# Mutating a minibinder against a SpoVG family protein

The target was a SpoVG family protein from Bacteria candidate phyla.

Target sequence: MISYISEIQIIPVKPKAGIIAFASFVLNKDLFLGSIAVVTRPTGGFRLLYPTHKSGTKNFSIYHPINKKCAQEIENVIIKKFEEVMTHDRYSCYDPS

Starting binder sequence: SARAVLQARFNEASRFLAAKSPRVARRFAHAFQEAVLFQDSPDDLMRALINIVAQFGETTTDRSVSPEELRALTARLRELRREFRRRNQ

Predicted starting complex, target first:
Amino acid sequence: MISYISEIQIIPVKPKAGIIAFASFVLNKDLFLGSIAVVTRPTGGFRLLYPTHKSGTKNFSIYHPINKKCAQEIENVIIKKFEEVMTHDRYSCYDPS
Amino acid sequence: SARAVLQARFNEASRFLAAKSPRVARRFAHAFQEAVLFQDSPDDLMRALINIVAQFGETTTDRSVSPEELRALTARLRELRREFRRRNQ
Repeated sequence: MISYISEIQIIPVKPKAGIIAFASFVLNKDLFLGSIAVVTRPTGGFRLLYPTHKSGTKNFSIYHPINKKCAQEIENVIIKKFEEVMTHDRYSCYDPS
Repeated sequence: SARAVLQARFNEASRFLAAKSPRVARRFAHAFQEAVLFQDSPDDLMRALINIVAQFGETTTDRSVSPEELRALTARLRELRREFRRRNQ
């Protein structure tokens, strides 16, 4: 069974604590999954941070992939879309000047 | 005020989308709420608004809102942003 990932959306934000964008998508045409942070790595590149709920001093995952293949697939498509959005020539709505 | 203008533009876009697809309108509102929390200037928020709508025009599978309508909305928002930038020099 293949996970179907669609309707990926990237919201660039002012960088804060390594977060430079938020992402969302629809899984299997059924489930909206949002509030995923796109984070810079100190060594270069990007990774995803799935949403958490803070209770006291602990962070609890709201949701996250439990399958390495699924997790990698989500990351690959989100980072691809993120790079497309940041390279504005494909999205005439983005004007860096 | 610049934020009042932005709120009006968001409300206009939101009403247009809601008349076509409540589902798309909810996605739009969610995306905009995230943008508002992390953008400081009205121009940056207007840019985010345009980007959100443009992405729907490329990726949505919701047939209630046509890609042509979304592209028209995007173009309209770009024109309004250009007018906003001219008035706030």

All structures and binding effects described here were computed, and only experiments could confirm them.

## Helix 2 and the flanking helices

Step 1 applied p.Glu58Gln/p.Arg78Leu/p.Arg85Glu to the starting binder, the first parent sequence. Glu58 in helix 3 had grazed target Lys81 and Arg90. In helix 4, Arg78 had no stable contact, and Arg85 had brushed target Asp95 and Ser97. The variant ranked about the same and was set aside. Gln58 still grazed target Lys81, while Leu78 and Glu85 were unengaged. Binder Glu34 gained packing against target Ser35, and binder Asp40 lost its salt bridge to target Lys14.

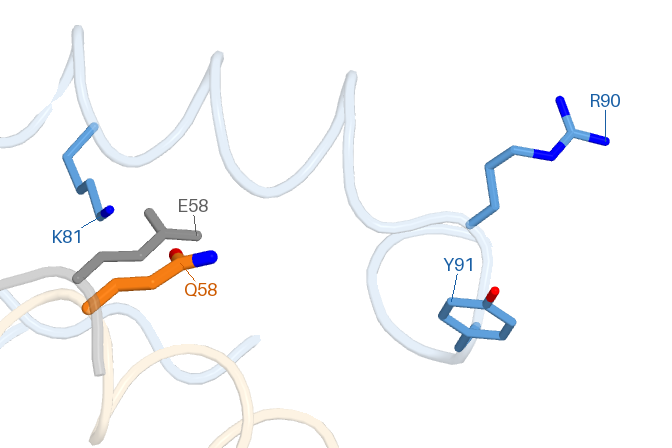
Binder p.Glu58Gln, with the old side chain in gray, the new one in orange, and target Lys81, Arg90 and Tyr91 in blue. Throughout, dashed lines are the polar contacts of just the one model drawn; only those that persist from model to model count as bonds in the text.

Step 2 introduced p.Arg27His/p.Phe38Gly/p.Ile50Ala. In helix 2, Arg27 had formed a salt bridge with target Glu7, hydrogen-bonded to that residue's backbone and to target Ser24, and rested on target Phe32. Binder Phe38 had covered target Val13 and Phe22, while Ile50 in helix 3 had no regular partner. The predicted effect was negative, and no reliable complex emerged. Stripping away both polar and hydrophobic contacts was a plausible cause, but the mutations could not be judged separately.

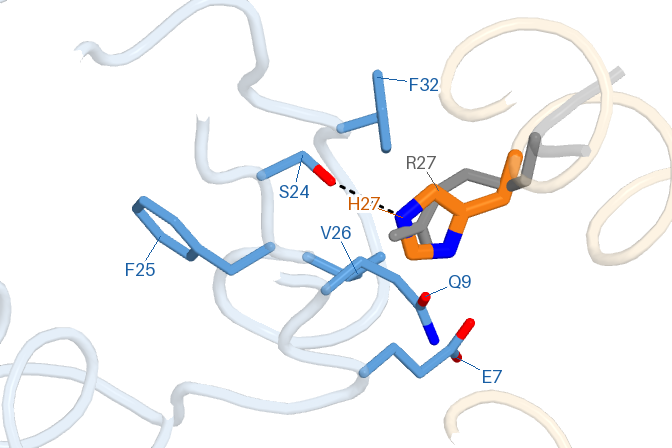
Binder p.Arg27His with target Glu7, Ser24 and Phe32.

Step 3 made p.Ala35Glu, at a helix 2 position that had lightly touched target Ile11. This variant was predicted to bind worse. Its placement was uncertain, but a larger, charged side chain probably fitted poorly beside the hydrophobic target residues Ile11, Val13 and Phe22.

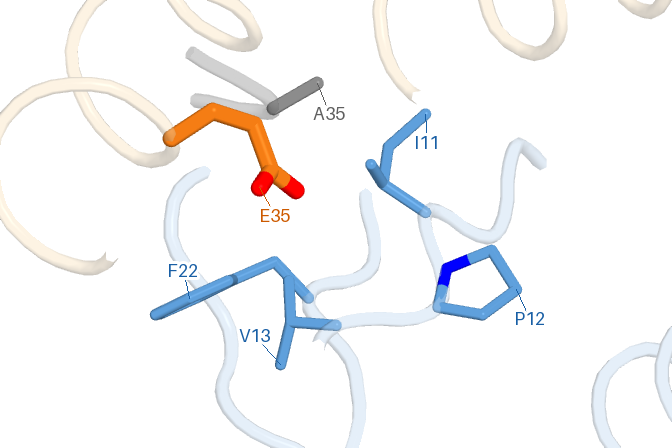
Binder p.Ala35Glu with target Ile11, Pro12, Val13 and Phe22.

Step 4 combined p.Arg27Glu/p.Arg78Met, replacing the arginine that engaged target Glu7, Ser24 and Phe32 along with the unengaged one in helix 4. It ranked worse and gave no dependable binding geometry. The charge reversal was the likelier cause, since it would have set a carboxylate against target Glu7.

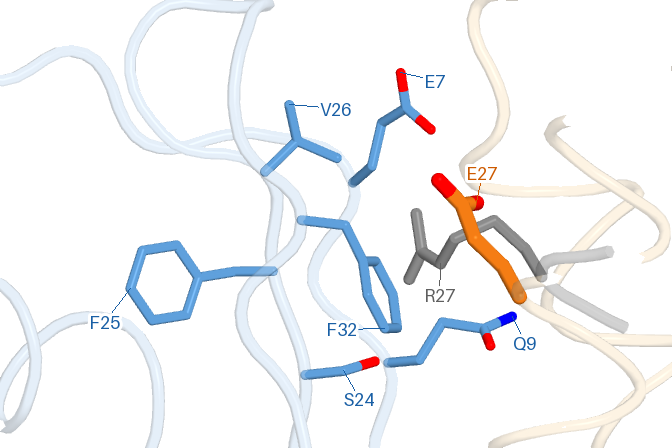
Binder p.Arg27Glu with target Glu7, Ser24 and Phe32.

In step 5, p.Ala35Arg/p.Arg78Ile changed the alanine beside target Ile11 and the same free helix 4 arginine. The pair was expected to reduce affinity, and the binder could not be placed with confidence. Both charges had now fared badly at binder position 35, suggesting a site too tight or too nonpolar for either.

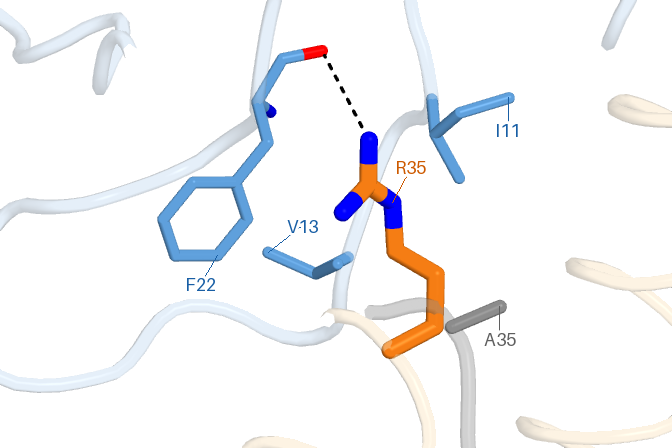
Binder p.Ala35Arg with target Ile11, Val13 and Phe22.

Step 6 tested p.Arg78Ile alone, where the arginine had no lasting target contact. The predicted effect was neutral. Ile78 made no stable contact either, though binder Glu58 settled against target Arg90. This pointed to p.Ala35Arg as the harmful part of step 5.

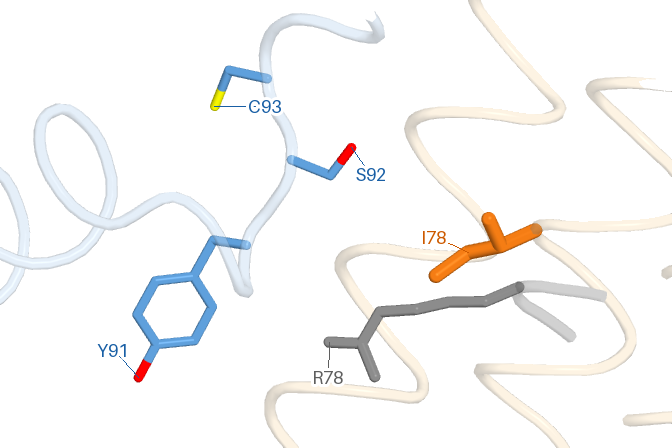
Binder p.Arg78Ile with target Tyr91, Ser92 and Cys93.

Step 7 paired p.Ala35Arg/p.Arg47Glu. Ala35 had skimmed target Ile11, and Arg47 in helix 3 had skimmed target Cys93 and Tyr94. The variant ranked worse, again without a trustworthy complex. Arg35 could have accounted for this by itself, leaving the effect of Glu47 unresolved.

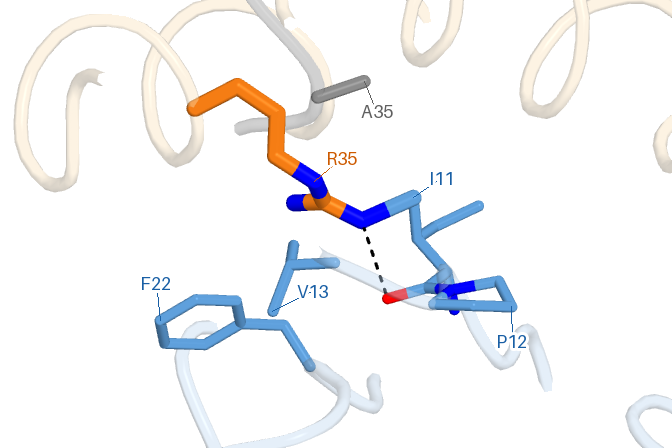
Binder p.Ala35Arg with target Ile11, Pro12, Val13 and Phe22.

Step 8 brought in p.Arg23Met/p.Gln55Arg. Arg23 in helix 2 had formed a salt bridge with target Glu7. Gln55 in helix 3 had lain against target Gln9 and Lys81 and hydrogen-bonded to the backbone of target Ile10. Binding was predicted to be worse, and the new contacts could not be established. Methionine could not have kept the salt bridge, and arginine might have been repelled by target Lys81, so either mutation could have been responsible.

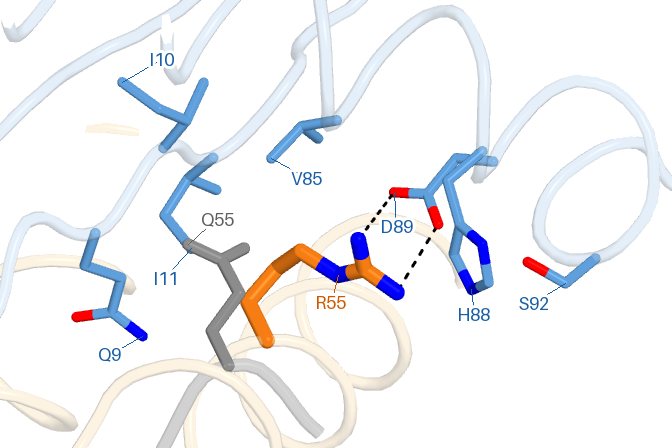
Binder p.Gln55Arg with target Gln9, Ile10, Ile11 and Val85.

## The loops bordering the interface

Step 9 made p.Gln39Pro/p.Phe56Leu/p.Arg85Lys. Loop residue Gln39 had hydrogen-bonded to the backbone of target Pro12, Phe56 in helix 3 had leaned on target Gln9, and Arg85 had brushed target Asp95 and Ser97. The ranking was essentially unchanged. Pro39 only grazed target Lys14, Leu56 only grazed target Gln9, and Lys85 was unengaged. Binder Asp40 lost its salt bridge to target Lys14, while binder Thr59 gained contact with target Glu7. The lost interactions seemed dispensable or compensated.

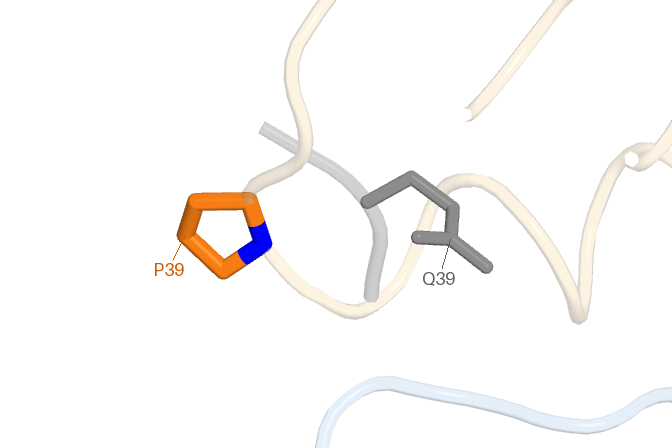
Binder p.Gln39Pro, with the old binder superimposed on the new pose.

Step 10 introduced p.Thr61Met at a loop residue that had hydrogen-bonded to target Glu7. The variant was predicted to bind about as well as the parent sequence, which remained the starting binder. Met61 lay against target Glu7 instead, and binder Arg82 gained a salt bridge to target Asp95. The threonine hydroxyl did not appear essential.

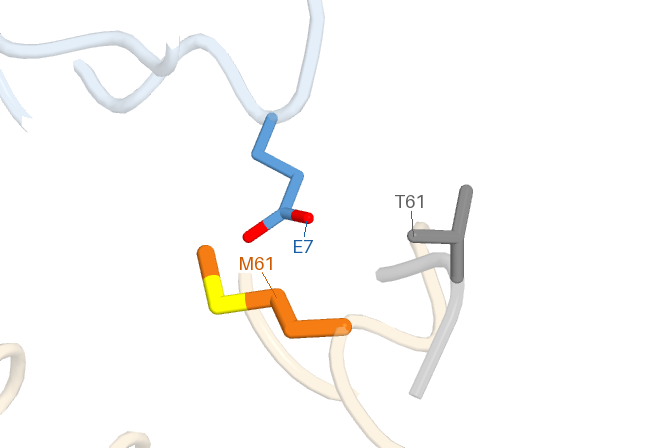
Binder p.Thr61Met with target Glu7.

## On and around the helix 2 face

Step 11 made p.Val24Leu in helix 2, where the valine had no persistent target contact. The variant ranked far better and became the parent sequence. Leu24 did not engage the target either, so the contacts did not explain the gain. Leucine favors helices more than valine does and is larger, so it may have steadied the segment carrying binder Arg23 and Arg27.

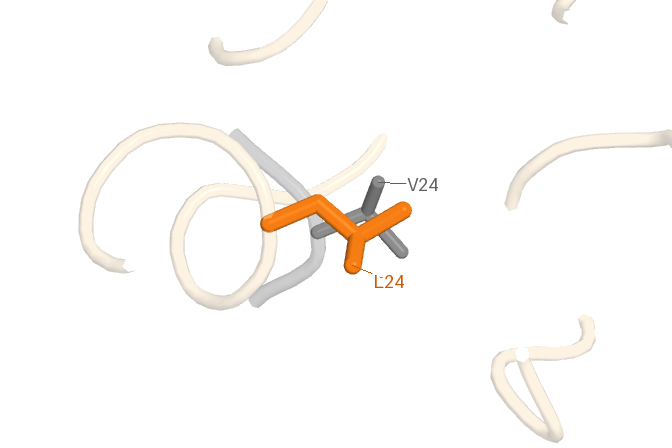
Close-up of binder p.Val24Leu.

Step 12 applied p.Arg27Lys/p.Glu34Gln to this new parent sequence. Arg27 had engaged target Glu7, Ser24 and Phe32, while Glu34, further along helix 2, had rested on target Phe22 and hydrogen-bonded to target Ser35. The predicted effect was negative. Lys27 kept its interactions with target Glu7 and Phe32 but lacked the bond to target Ser24. Gln34 retained the glutamate's contacts and added target Ile11. Elsewhere, binder His30 lost a hydrogen bond to target Ser35, and binder Phe38 and Ile52 lost packing against target Lys16 and Ile11, respectively. Although neither mutation was isolated, the result suggested that arginine's branched hydrogen-bonding group mattered in addition to its charge.

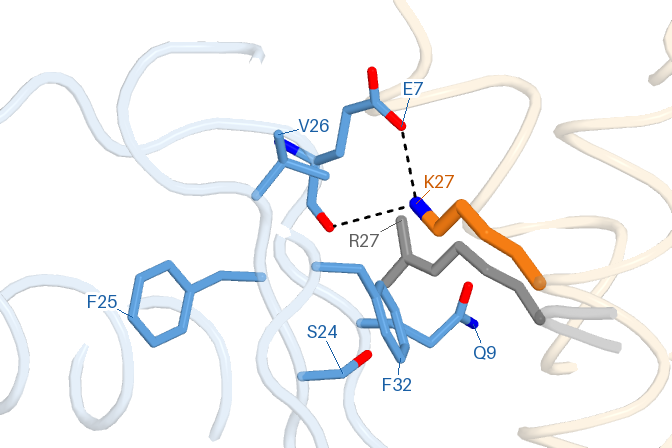
Binder p.Arg27Lys with target Glu7, Ser24 and Phe32.

In step 13, p.Glu34Leu/p.Leu80Glu replaced the glutamate touching target Phe22 and Ser35 and a helix 4 leucine with no regular target partner. The pair was expected to enhance affinity and was carried forward. Leu34 stayed against target Phe22 without the hydrogen bond to target Ser35, and Glu80 was unengaged. Binder Phe38 lost a backbone hydrogen bond with target Lys14, and binder Ile52 lost its packing against target Ile11. A nonpolar side chain may have suited the aromatic ring of target Phe22 better than a carboxylate, though a contribution from Glu80 could not be excluded.

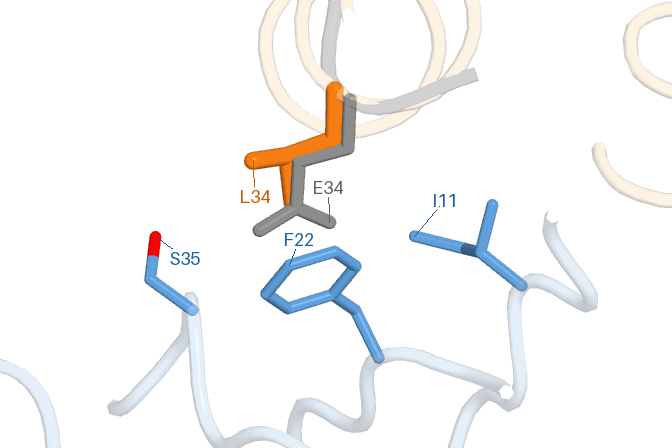
Binder p.Glu34Leu with target Ile11, Phe22 and Ser35.

## The contact helices and their scaffold

Step 14 added p.Lys20Arg/p.Leu49Ile/p.Phe56Met. Lys20 in helix 1 and Leu49 in helix 3 had no stable target contacts, whereas Phe56 had leaned on target Gln9. The variant was predicted to bind better and became the parent sequence. Arg20 and Ile49 remained unengaged, and Met56 only grazed target Gln9. The contacts offered no explanation, and no single mutation could be credited.

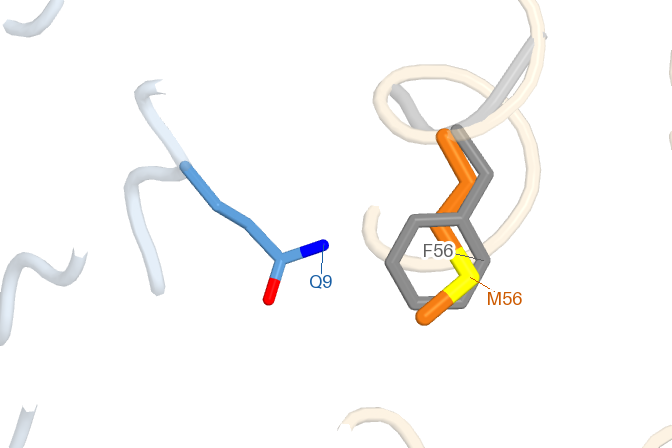
Binder p.Phe56Met with target Gln9.

Step 15 tried p.Ala18Glu/p.Val36Ala, in helices 1 and 2, at positions that had not engaged the target. The predicted effect was neutral, and the pair was not kept. Neither new residue made a lasting contact. Binder Gln39 shifted its hydrogen bond from the backbone of target Pro12 to that of target Lys14, and binder Asp40 lost its salt bridge, again suggesting an adaptable loop.

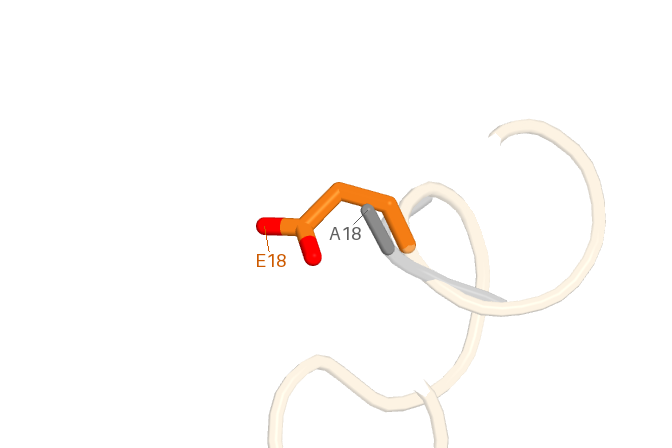
Close-up of binder p.Ala18Glu.

Step 16 introduced p.Arg27Tyr/p.Arg47Glu. Arg27 had held its network with target Glu7, Ser24 and Phe32, and in this parent sequence Arg47 had rested against target Ser92. These mutations were expected to reduce affinity. Tyr27 lay against target Val26 and Phe32 but made none of the polar interactions, while Glu47 only brushed target Ser92. Aromatic packing apparently could not replace the arginine's bonds, although Glu47 may have shared the blame.

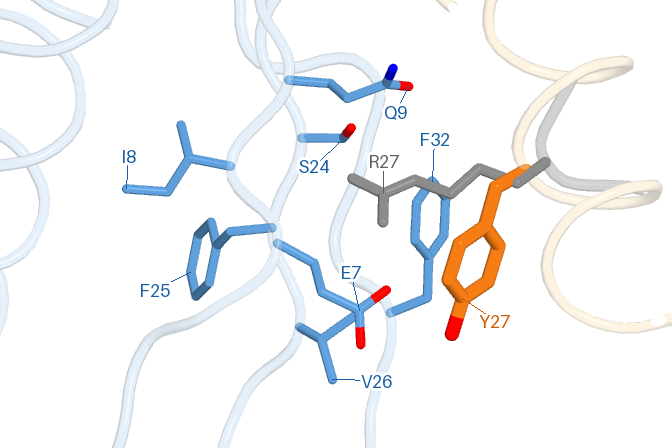
Binder p.Arg27Tyr with target Glu7, Ser24, Val26 and Phe32.

Step 17 made p.Ala4Arg/p.Arg9Gln/p.Ala18Glu, all at helix 1 positions without persistent target contact. The variant ranked about level with the parent sequence, which was retained. The new residues also stayed off the target, probably explaining why their altered charges mattered little.

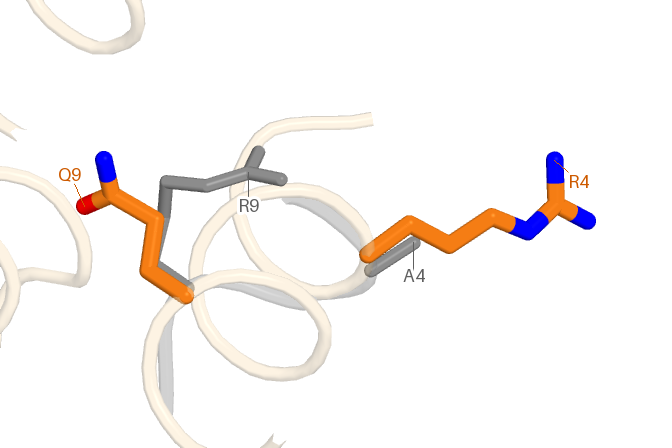
Close-up of binder p.Ala4Arg/p.Arg9Gln.

Step 18 combined p.Ala13Val/p.Arg63Pro, in helix 1 and the loop after helix 3, where neither residue had engaged the target. Predicted binding was about the same, and the mutations were not adopted. Val13 and Pro63 made no stable contacts, while binder Asn51 lost a hydrogen bond to the backbone of target Ile10 at little apparent cost.

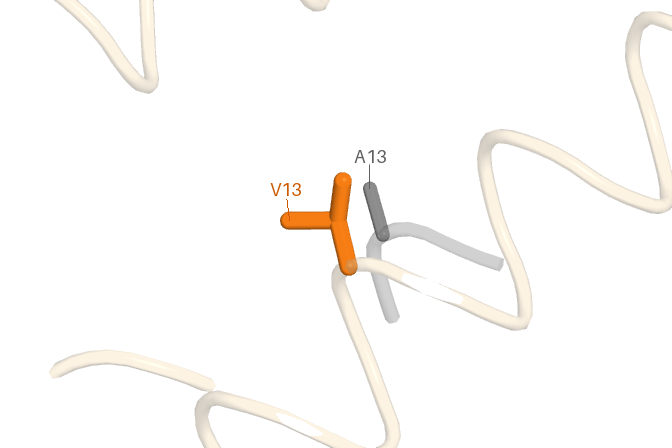
Close-up of binder p.Ala13Val.

## The interface as a whole

The best design came from step 14 and carried p.Lys20Arg/p.Val24Leu/p.Glu34Leu/p.Leu49Ile/p.Phe56Met/p.Leu80Glu. It ranked far better than the starting binder, and its interface was predicted with confidence.

Final binder sequence: SARAVLQARFNEASRFLAARSPRLARRFAHAFQLAVLFQDSPDDLMRAIINIVAQMGETTTDRSVSPEELRALTARLREERREFRRRNQ

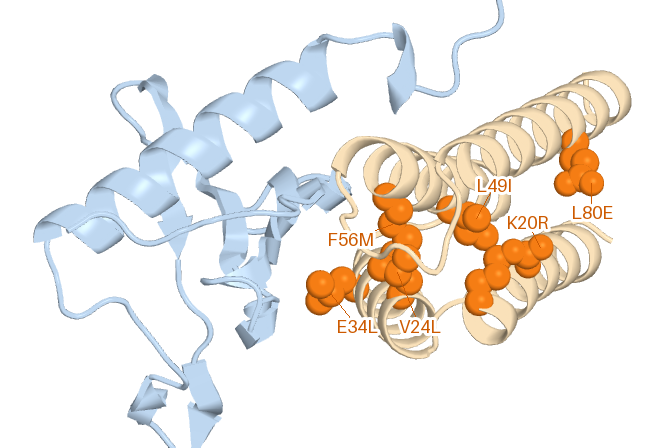
The final complex, with the target in pale blue, the binder in pale orange, and side chains that differ from the start as orange spheres.

The predictions favored a helix 2 with a basic end and a hydrophobic end. At the basic end, binder Arg23 and Arg27 paired with target Glu7, and Arg27 also reached target Ser24 and Phe32. Every replacement of Arg27, even lysine, ranked worse, though each came with other mutations. Binder His30 touched target Phe32 and Ser35. At the hydrophobic end, binder Ala31, Leu34 and Phe38 covered target Ile11, Val13 and Phe22, with the small Ala35 alongside.

Helix 3 supplied polar contacts. In the final model, binder Asn51 and Gln55 hydrogen-bonded to the backbone of target Ile10, and binder Glu58 engaged target Arg90 and Tyr91. The tested positions in helix 1, helix 4 and the loops were generally tolerant. The largest predicted gain came from binder Leu24, which had no stable target contact, so residues beside the binding face also deserved attention.

Overall, the predictions favored a binder with arginine at positions 23 and 27, leucine at 24, alanine at 35, nonpolar side chains at 31, 34 and 38, and glutamine at 55, with only the preferences at 24 and 35 shown by single mutations. They disfavored large charged residues at 35, and combinations that replaced Arg27, removed the Phe38 ring, or changed Arg23 and Gln55 together.